Engineer: The target is a fimbria/pilus periplasmic chaperone from Enterobacteriaceae: MSLFTGKTLIAAGIGGLLAMSLSAHAGVVLSSSRVIYGQTLHEKTIKATNRGSSPVLIQTWIDDGRENQAPDKLNLPFMVTPPVGRLDPGREQTIKITALNTTFPQDRESVYWLSVLEIPAKSKASANANTLQVALRTRIKLFWRPDHLAGSATEAAEHLQWQWSSENGKPALIANNTSPYYVSLSKAEVKSGAMQWTVTPKMIPPFGKETLAVNSLKATPGSAEIHYIAIGDLGNILDNNQKIK

The starting minibinder has 72 residues: MITIIFFFTPGKIKLRIEIEPDSPDTNKFEVEVKPSKDGKYVDVEVKFGDKKQKKRLSNLGKNPASVKFNLK

Modelled complex:
Amino acid sequence: MSLFTGKTLIAAGIGGLLAMSLSAHAGVVLSSSRVIYGQTLHEKTIKATNRGSSPVLIQTWIDDGRENQAPDKLNLPFMVTPPVGRLDPGREQTIKITALNTTFPQDRESVYWLSVLEIPAKSKASANANTLQVALRTRIKLFWRPDHLAGSATEAAEHLQWQWSSENGKPALIANNTSPYYVSLSKAEVKSGAMQWTVTPKMIPPFGKETLAVNSLKATPGSAEIHYIAIGDLGNILDNNQKIK
Amino acid sequence: MITIIFFFTPGKIKLRIEIEPDSPDTNKFEVEVKPSKDGKYVDVEVKFGDKKQKKRLSNLGKNPASVKFNLK
Repeated sequence: MSLFTGKTLIAAGIGGLLAMSLSAHAGVVLSSSRVIYGQTLHEKTIKATNRGSSPVLIQTWIDDGRENQAPDKLNLPFMVTPPVGRLDPGREQTIKITALNTTFPQDRESVYWLSVLEIPAKSKASANANTLQVALRTRIKLFWRPDHLAGSATEAAEHLQWQWSSENGKPALIANNTSPYYVSLSKAEVKSGAMQWTVTPKMIPPFGKETLAVNSLKATPGSAEIHYIAIGDLGNILDNNQKIK
Repeated sequence: MITIIFFFTPGKIKLRIEIEPDSPDTNKFEVEVKPSKDGKYVDVEVKFGDKKQKKRLSNLGKNPASVKFNLK
């Protein structure tokens, strides 16, 4: 192993430190990109697997999107078990999510987020040295879903209503969701003739609407289509096209 | 791979990378961390399928430094 052949110390004034790039891969992999907690479930599980070569500590928690609030001021309707653990290479940790006895809206989904933070476990080599430590937080959506909601998440994505609007004097799109499901867009674009413009995707709340920016569009086209991709319950792609009225 | 550890303070540099995957393949992201030659910033690149996002972090003396990526 002689990849150091021809290395030259040129930093004459500062001791010759050679800067090189570092790569780190996420070692912990989650079994899904979202969790659907149906009302009849007593619990829901997701697996975290350490596919790396080093042990990590994992911390797991839920939030409701209020990132600037103290954790003890959040009355969250879920418990996560275990909240902390060590995860050795090649091992799995089942993370259990339990809805607490509380009131959820019965006419629509509620959204929360599950976070899994992996931290390198300490080593003897790093205890006395200045090193770069990297912690990776993966944050996925958790949907609480009442029984007997009309339609499906797939139909909710298909039936988004699109109309032109304006934002700060520029054309924008409104996506209107008349369904009881959240619709998470991963990609969207407007097409008119040979022209196309990207649309900044958002999650559209149940019975709600969002204004989406259309990048670089200066004037509303006379006739246009919206092509959009939503993410389904299994993390699957839901591909849709509609004319914009 | 050549690993470079740089020091410009006696303390440790800690970096938190936050990923919000909203797509089908949470198990195929890669994170690349590139410290600058002078130690004043760190470039962080996340690859997710065929998508890439890159961000630069300065102010590395504070603990922890943090960067967030929304991968869609």

Where does it sit?

Analyst: Its first strand pairs, backbone to backbone, with the target strand from Gln133 to Arg139. The following loop lies by target Ser33, Arg34 and Lys141, and its second strand passes target Ala24 to Ala26. All structures and binding outcomes here are computational estimates, not measurements.

Engineer: With that as the baseline, tell me if F7Y compromises predicted binding.

Analyst: Yes, it does. Binder Phe7 is a loop residue without a lasting target contact, and tyrosine leaves the binder's placement uncertain. The contacts don't explain why.

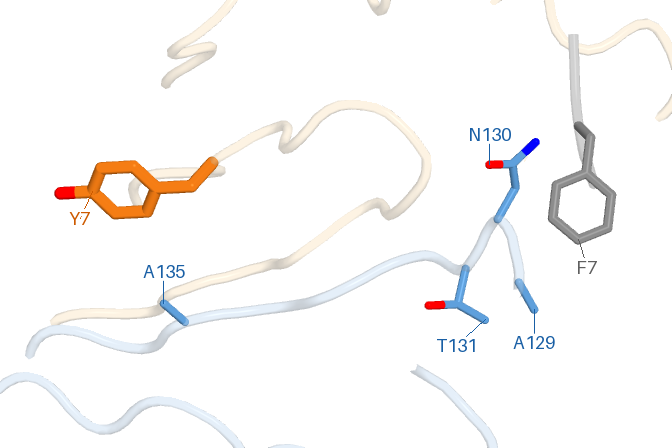
F7Y overlaid on the earlier pose, with the old side chain gray, the new one orange, and target residues including Ala129 and Thr131 blue. The close-ups each come from a single predicted structure, whose polar contacts are dashed; the text counts only contacts that most of the models share.

Engineer: Does L15I make this a weaker binder?

Analyst: No, a stronger one by prediction, and it becomes the baseline. This first-strand position keeps its backbone hydrogen bonds to target Gln133 and Ala135, while its packing moves from Val134 to Leu132. The binder shifts, and its Asp22 gains a hydrogen bond to target Ser33. Isoleucine's preference for strands may help.

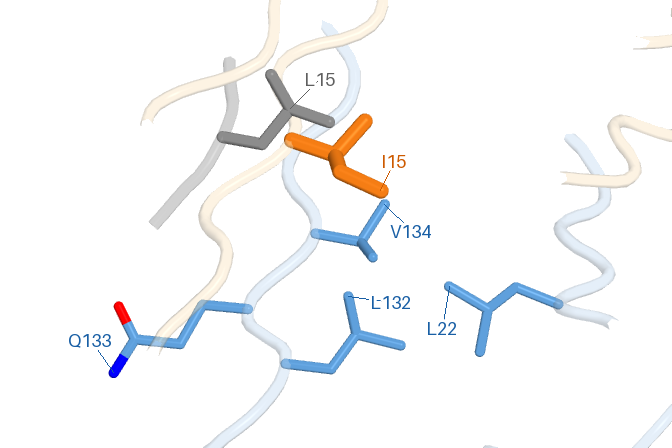
L15I beside target Leu132, Gln133 and Val134.

Engineer: Which direction does binding move with E20W?

Analyst: Sharply downward in the prediction. Binder Glu20, on the first strand, forms a salt bridge with target Arg139, and the tryptophan design has no reliable placement. Lost charge or added bulk could be responsible.

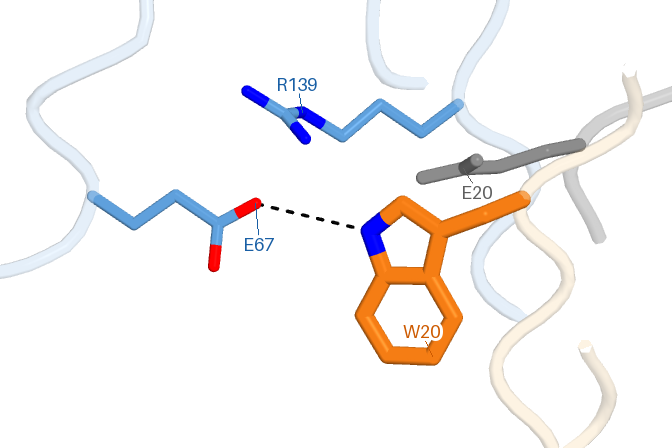
E20W near target Glu67 and Arg139.

Engineer: True or false: the design with I13R, F29V and K72F binds less tightly than the baseline.

Analyst: True, far less tightly as modelled. In the baseline, binder Ile13 rests against target Leu132, binder Phe29 lies on target His25 and Ala26, and binder Lys72 has no consistent partner. No dependable complex emerges, and the blame can't be divided.

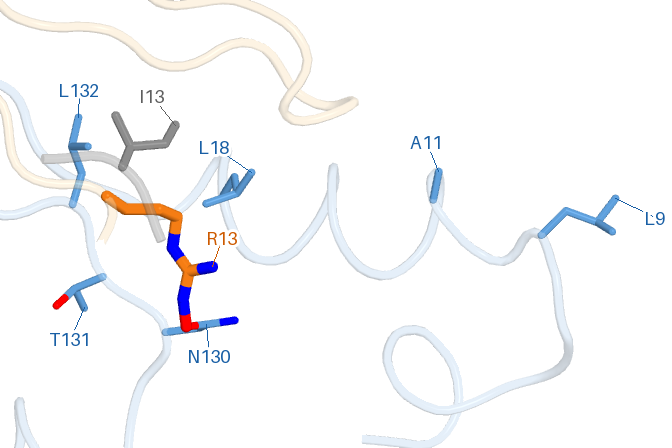
I13R near target Thr131 and Leu132.

Engineer: Tell me if I17Y, D22Y and F29Y together compromise binding.

Analyst: Yes, predicted binding suffers badly, with no convincing docked arrangement. Binder Ile17 ordinarily meets target Leu136, and binder Asp22 meets target Ser33 and Ile231. Tyrosines may crowd those places, though the added hydroxyl at position 29 could also matter.

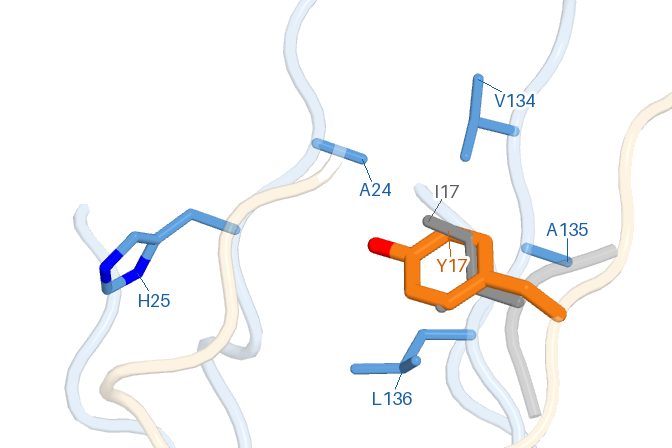
I17Y near target Val134 and Leu136.

Engineer: Does I17L alone make it a weaker binder?

Analyst: Yes, it is computed to be weaker. Leucine keeps the strand pairing and touches target Val134 as well as Leu136, but the binder moves and its Asp22 loses target Ser33 and Ile231. Side-chain shape seems to matter here.

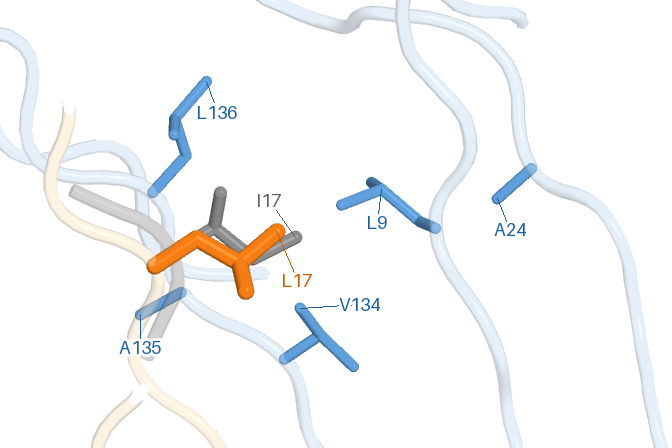
I17L beside target Val134, Ala135 and Leu136.

Engineer: Which way does binding move with S23R?

Analyst: Nowhere; the prediction stays about flat, and the baseline stands. Binder Ser23 grazes target Ser33 and Gly235 from the loop, and arginine reaches more residues just as lightly. Binder Lys12 gains target Gln133 while binder Val31 loses its backbone bond to target Ala24, perhaps an even trade.

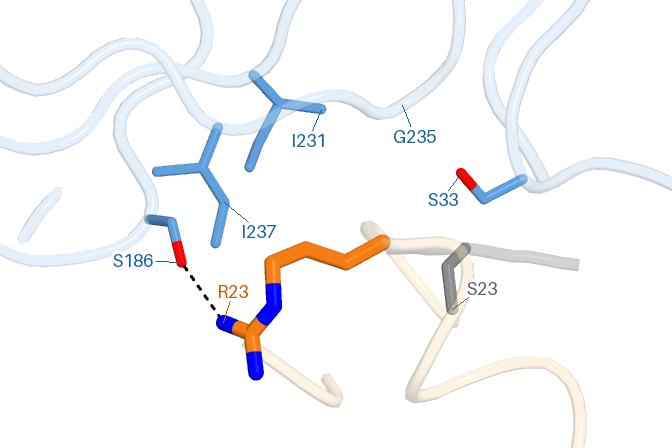
S23R near target Ser33, Ile231 and Gly235.

Engineer: True or false: combining I19V, E20D and N27D loosens binding.

Analyst: True, the predicted loss is large, and the placement becomes unreliable. Binder Ile19, Glu20 and Asn27 ordinarily contact target Leu136, Arg139 and Val29, respectively. The shortened strand side chains may not reach their partners, but no change is isolated.

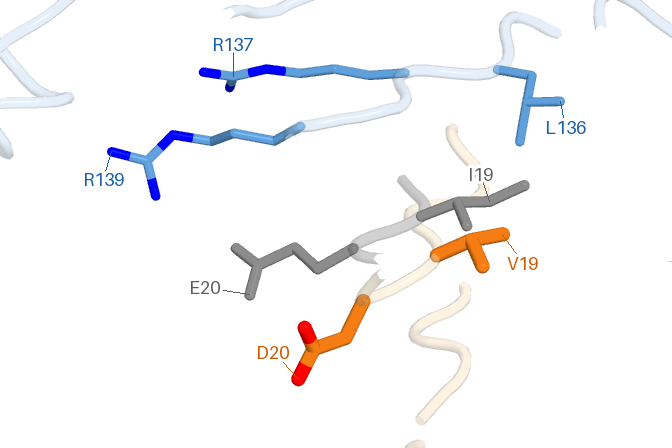
I19V and E20D near target Leu136, Arg137 and Arg139.

Engineer: Tell me if E18L, E30A and E32L compromise binding.

Analyst: Yes, modelled binding drops. Binder Leu18 still lies against target Arg137 but cannot form glutamate's salt bridge. On the second strand, Ala30 only brushes target His25, and Leu32 remains peripheral. The lost charge pair is one plausible cause, though the binder also shifts.

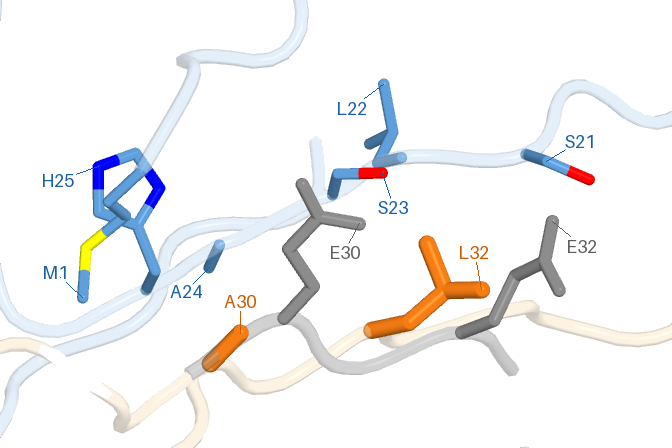
E30A and E32L near target Leu22, Ala24 and His25.

Engineer: Do K14L, K34R and K72I make a weaker binder?

Analyst: No, expected binding is about unchanged, so the baseline stays. Binder position 14 keeps target Gln133, position 34 trades a glancing contact with target Met20 for one with Ser21, and the terminal Ile72 picks up target Lys187.

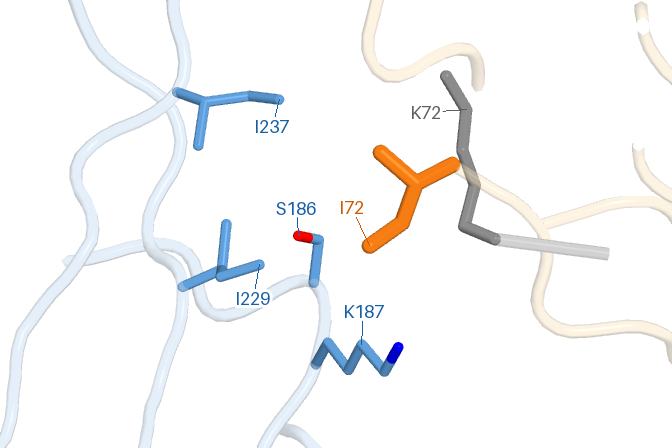
K72I near target Ser186 and Lys187.

Engineer: Which direction does binding move with R16L, P21I and F29V?

Analyst: Strongly upward in the prediction, and all three enter the baseline. Binder Leu16 settles on target Ala135, which arginine only skimmed. Binder Ile21 keeps target Thr138 and adds a backbone hydrogen bond to Arg139, plausibly because it has the amide hydrogen that proline lacks. As the binder shifts, its Glu20 bonds to target Trp113 and its Asp22 forms a salt bridge with target Arg34. Binder Val29 gives up most of phenylalanine's contact. The credit belongs to the combination.

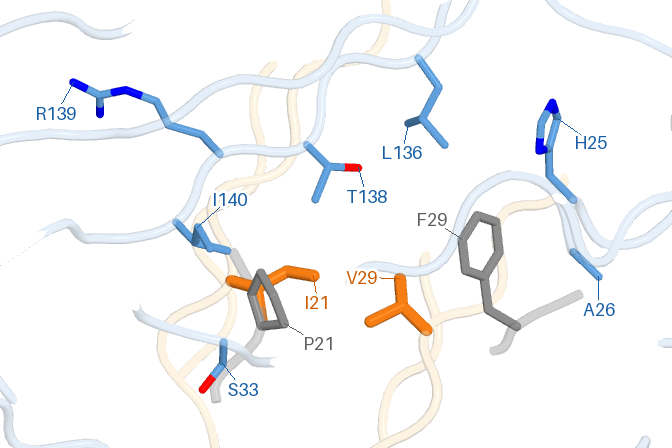
P21I and F29V with target His25, Ala26, Thr138 and Arg139.

Engineer: True or false: the I4L design binds less tightly than this new baseline.

Analyst: False; computed binding is roughly equal. This loop position goes from grazing target Gln59 to resting against it, without evident benefit, so binder Ile4 stays.

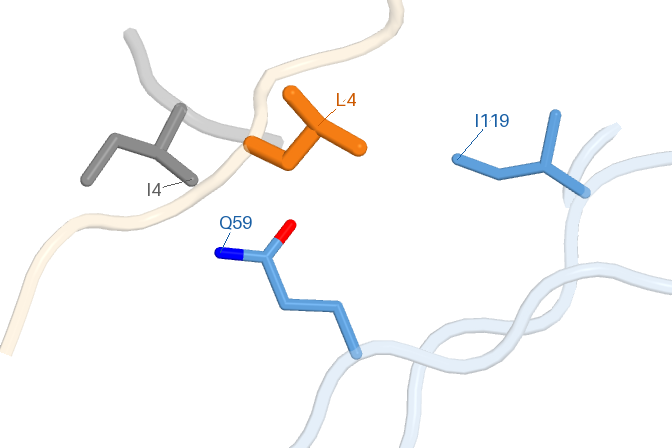
I4L near target Gln59 and Ile119.

Engineer: Tell me if D25F compromises binding.

Analyst: It doesn't; it strengthens predicted binding and joins the baseline. This loop residue gives up hydrogen bonds to target Ser33, but the ring spreads over Ser31, Ser32, Ser33 and Gly235, and the backbone bond to Gly235 survives. Binder Val31 also gains target Leu136. Broader packing probably outweighs the lost polar contacts.

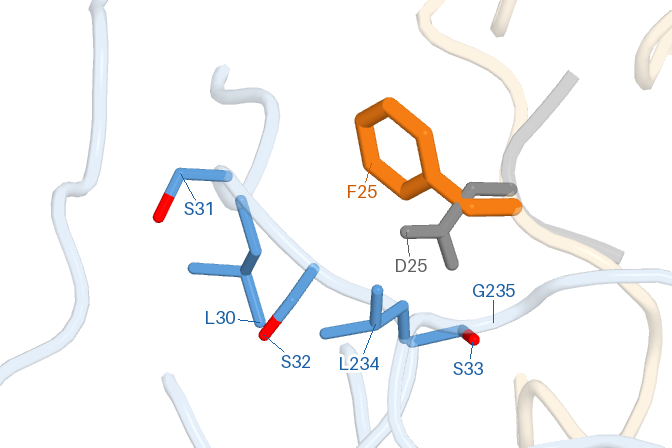
D25F beside target Ser31, Ser32, Ser33 and Gly235.

Engineer: Does L16E make it a weaker binder?

Analyst: Yes, far weaker as modelled. Glutamate hardly reaches target Ala135, and the binder moves, taking its Phe25 off target Ser31 and Ser32. Arginine also made little contact here, suggesting that this spot suits a nonpolar side chain better than either charge.

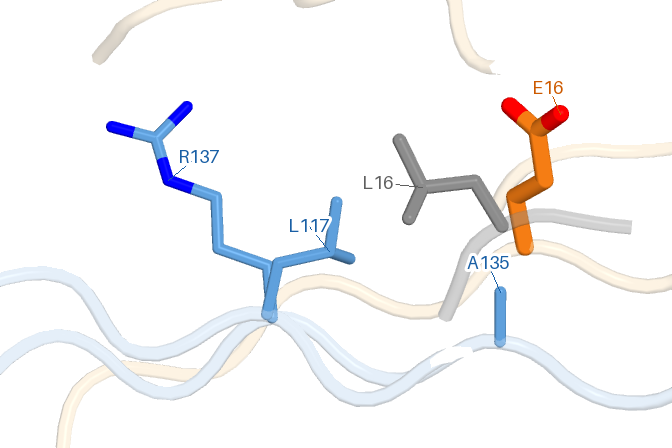
L16E near target Leu117, Ala135 and Arg137.

Engineer: Where does binding go with I2Y, I17L and I19E?

Analyst: Steeply downward, by prediction. Binder Tyr2 finds target Leu74 and the strand pairing persists, but binder Phe25 loses some packing. Binder Glu19 hydrogen-bonds to target Thr138 yet puts a charge against Leu136, which is probably costly. I17L was unfavorable alone on an earlier baseline and may contribute.

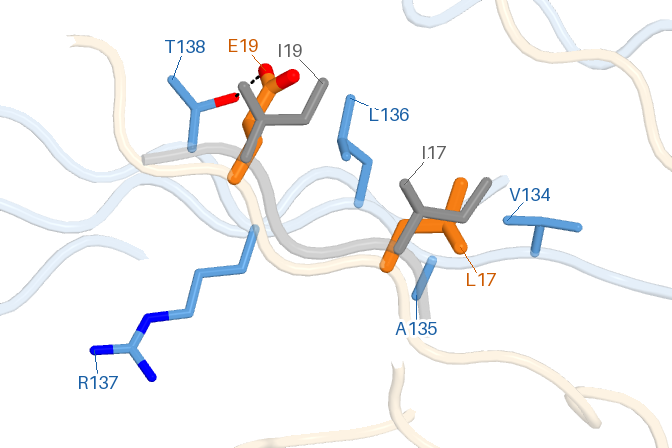
I19E and I17L along target Val134, Leu136 and Thr138.

Engineer: True or false: the E18P design binds less tightly than the baseline.

Analyst: True, it is predicted to bind less tightly. The salt bridge to target Arg137 disappears, and binder Ile19 comes off target Leu136. Proline may distort the strand too, though the earlier design with E18L also lost this bridge and fared worse.

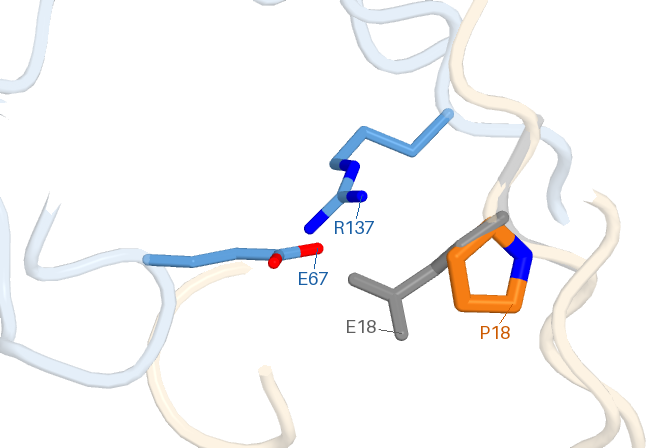
E18P near target Glu67 and Arg137.

Engineer: Tell me if D22A compromises binding.

Analyst: Yes, severely in the prediction. Alanine loses the loop's salt bridges to target Arg34 and Lys141. The binder shifts, and its Phe25 loses target Ser31, Ser32 and the backbone bond to Gly235. Aspartate appears to anchor this loop.

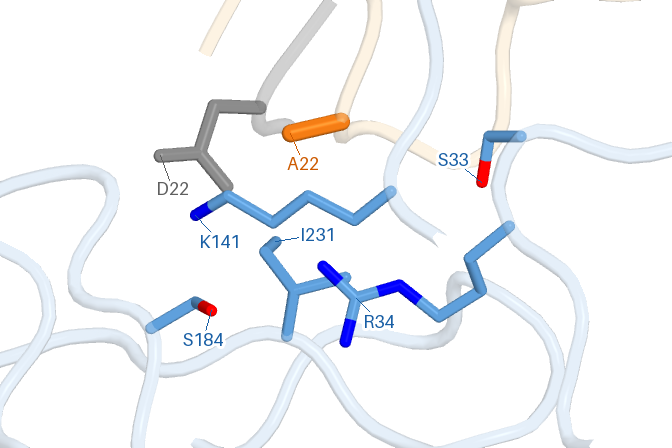
D22A near target Ser33, Arg34 and Lys141.

Engineer: Which design ranks best overall?

Analyst: The one carrying L15I, R16L, P21I, D25F and F29V, with a confidently modelled interface and far better predicted binding than the start: MITIIFFFTPGKIKILIEIEIDSPFTNKVEVEVKPSKDGKYVDVEVKFGDKKQKKRLSNLGKNPASVKFNLK

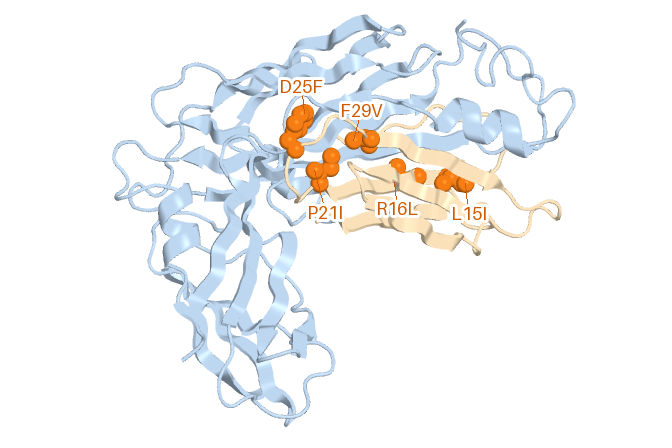
The final complex, with the target pale blue, the binder pale orange and side chains that differ from the start as orange spheres.

Engineer: What does this target want from a binder?

Analyst: The predictions favor a binder strand paired along target Gln133 to Arg139, with isoleucines at binder positions 13, 15, 17, 19 and 21 covering target Leu132, Val134, Leu136 and Thr138. On the strand's other face, they favor binder Leu16 against target Ala135, and binder Glu18 and Glu20 opposite target Arg137 and Arg139. In the loop, they favor binder Asp22 for target Arg34 and Lys141, and binder Phe25 over target Ser31 to Ser33.

They argue against proline within the paired strand, charge at position 16, leucine at 15 or 17, and removing the acids at 18, 20 or 22. Charge at 13 or 19 also looks risky, though that evidence comes only from combined changes. The substitutions at binder positions 4, 14, 23 and 34 make little predicted difference.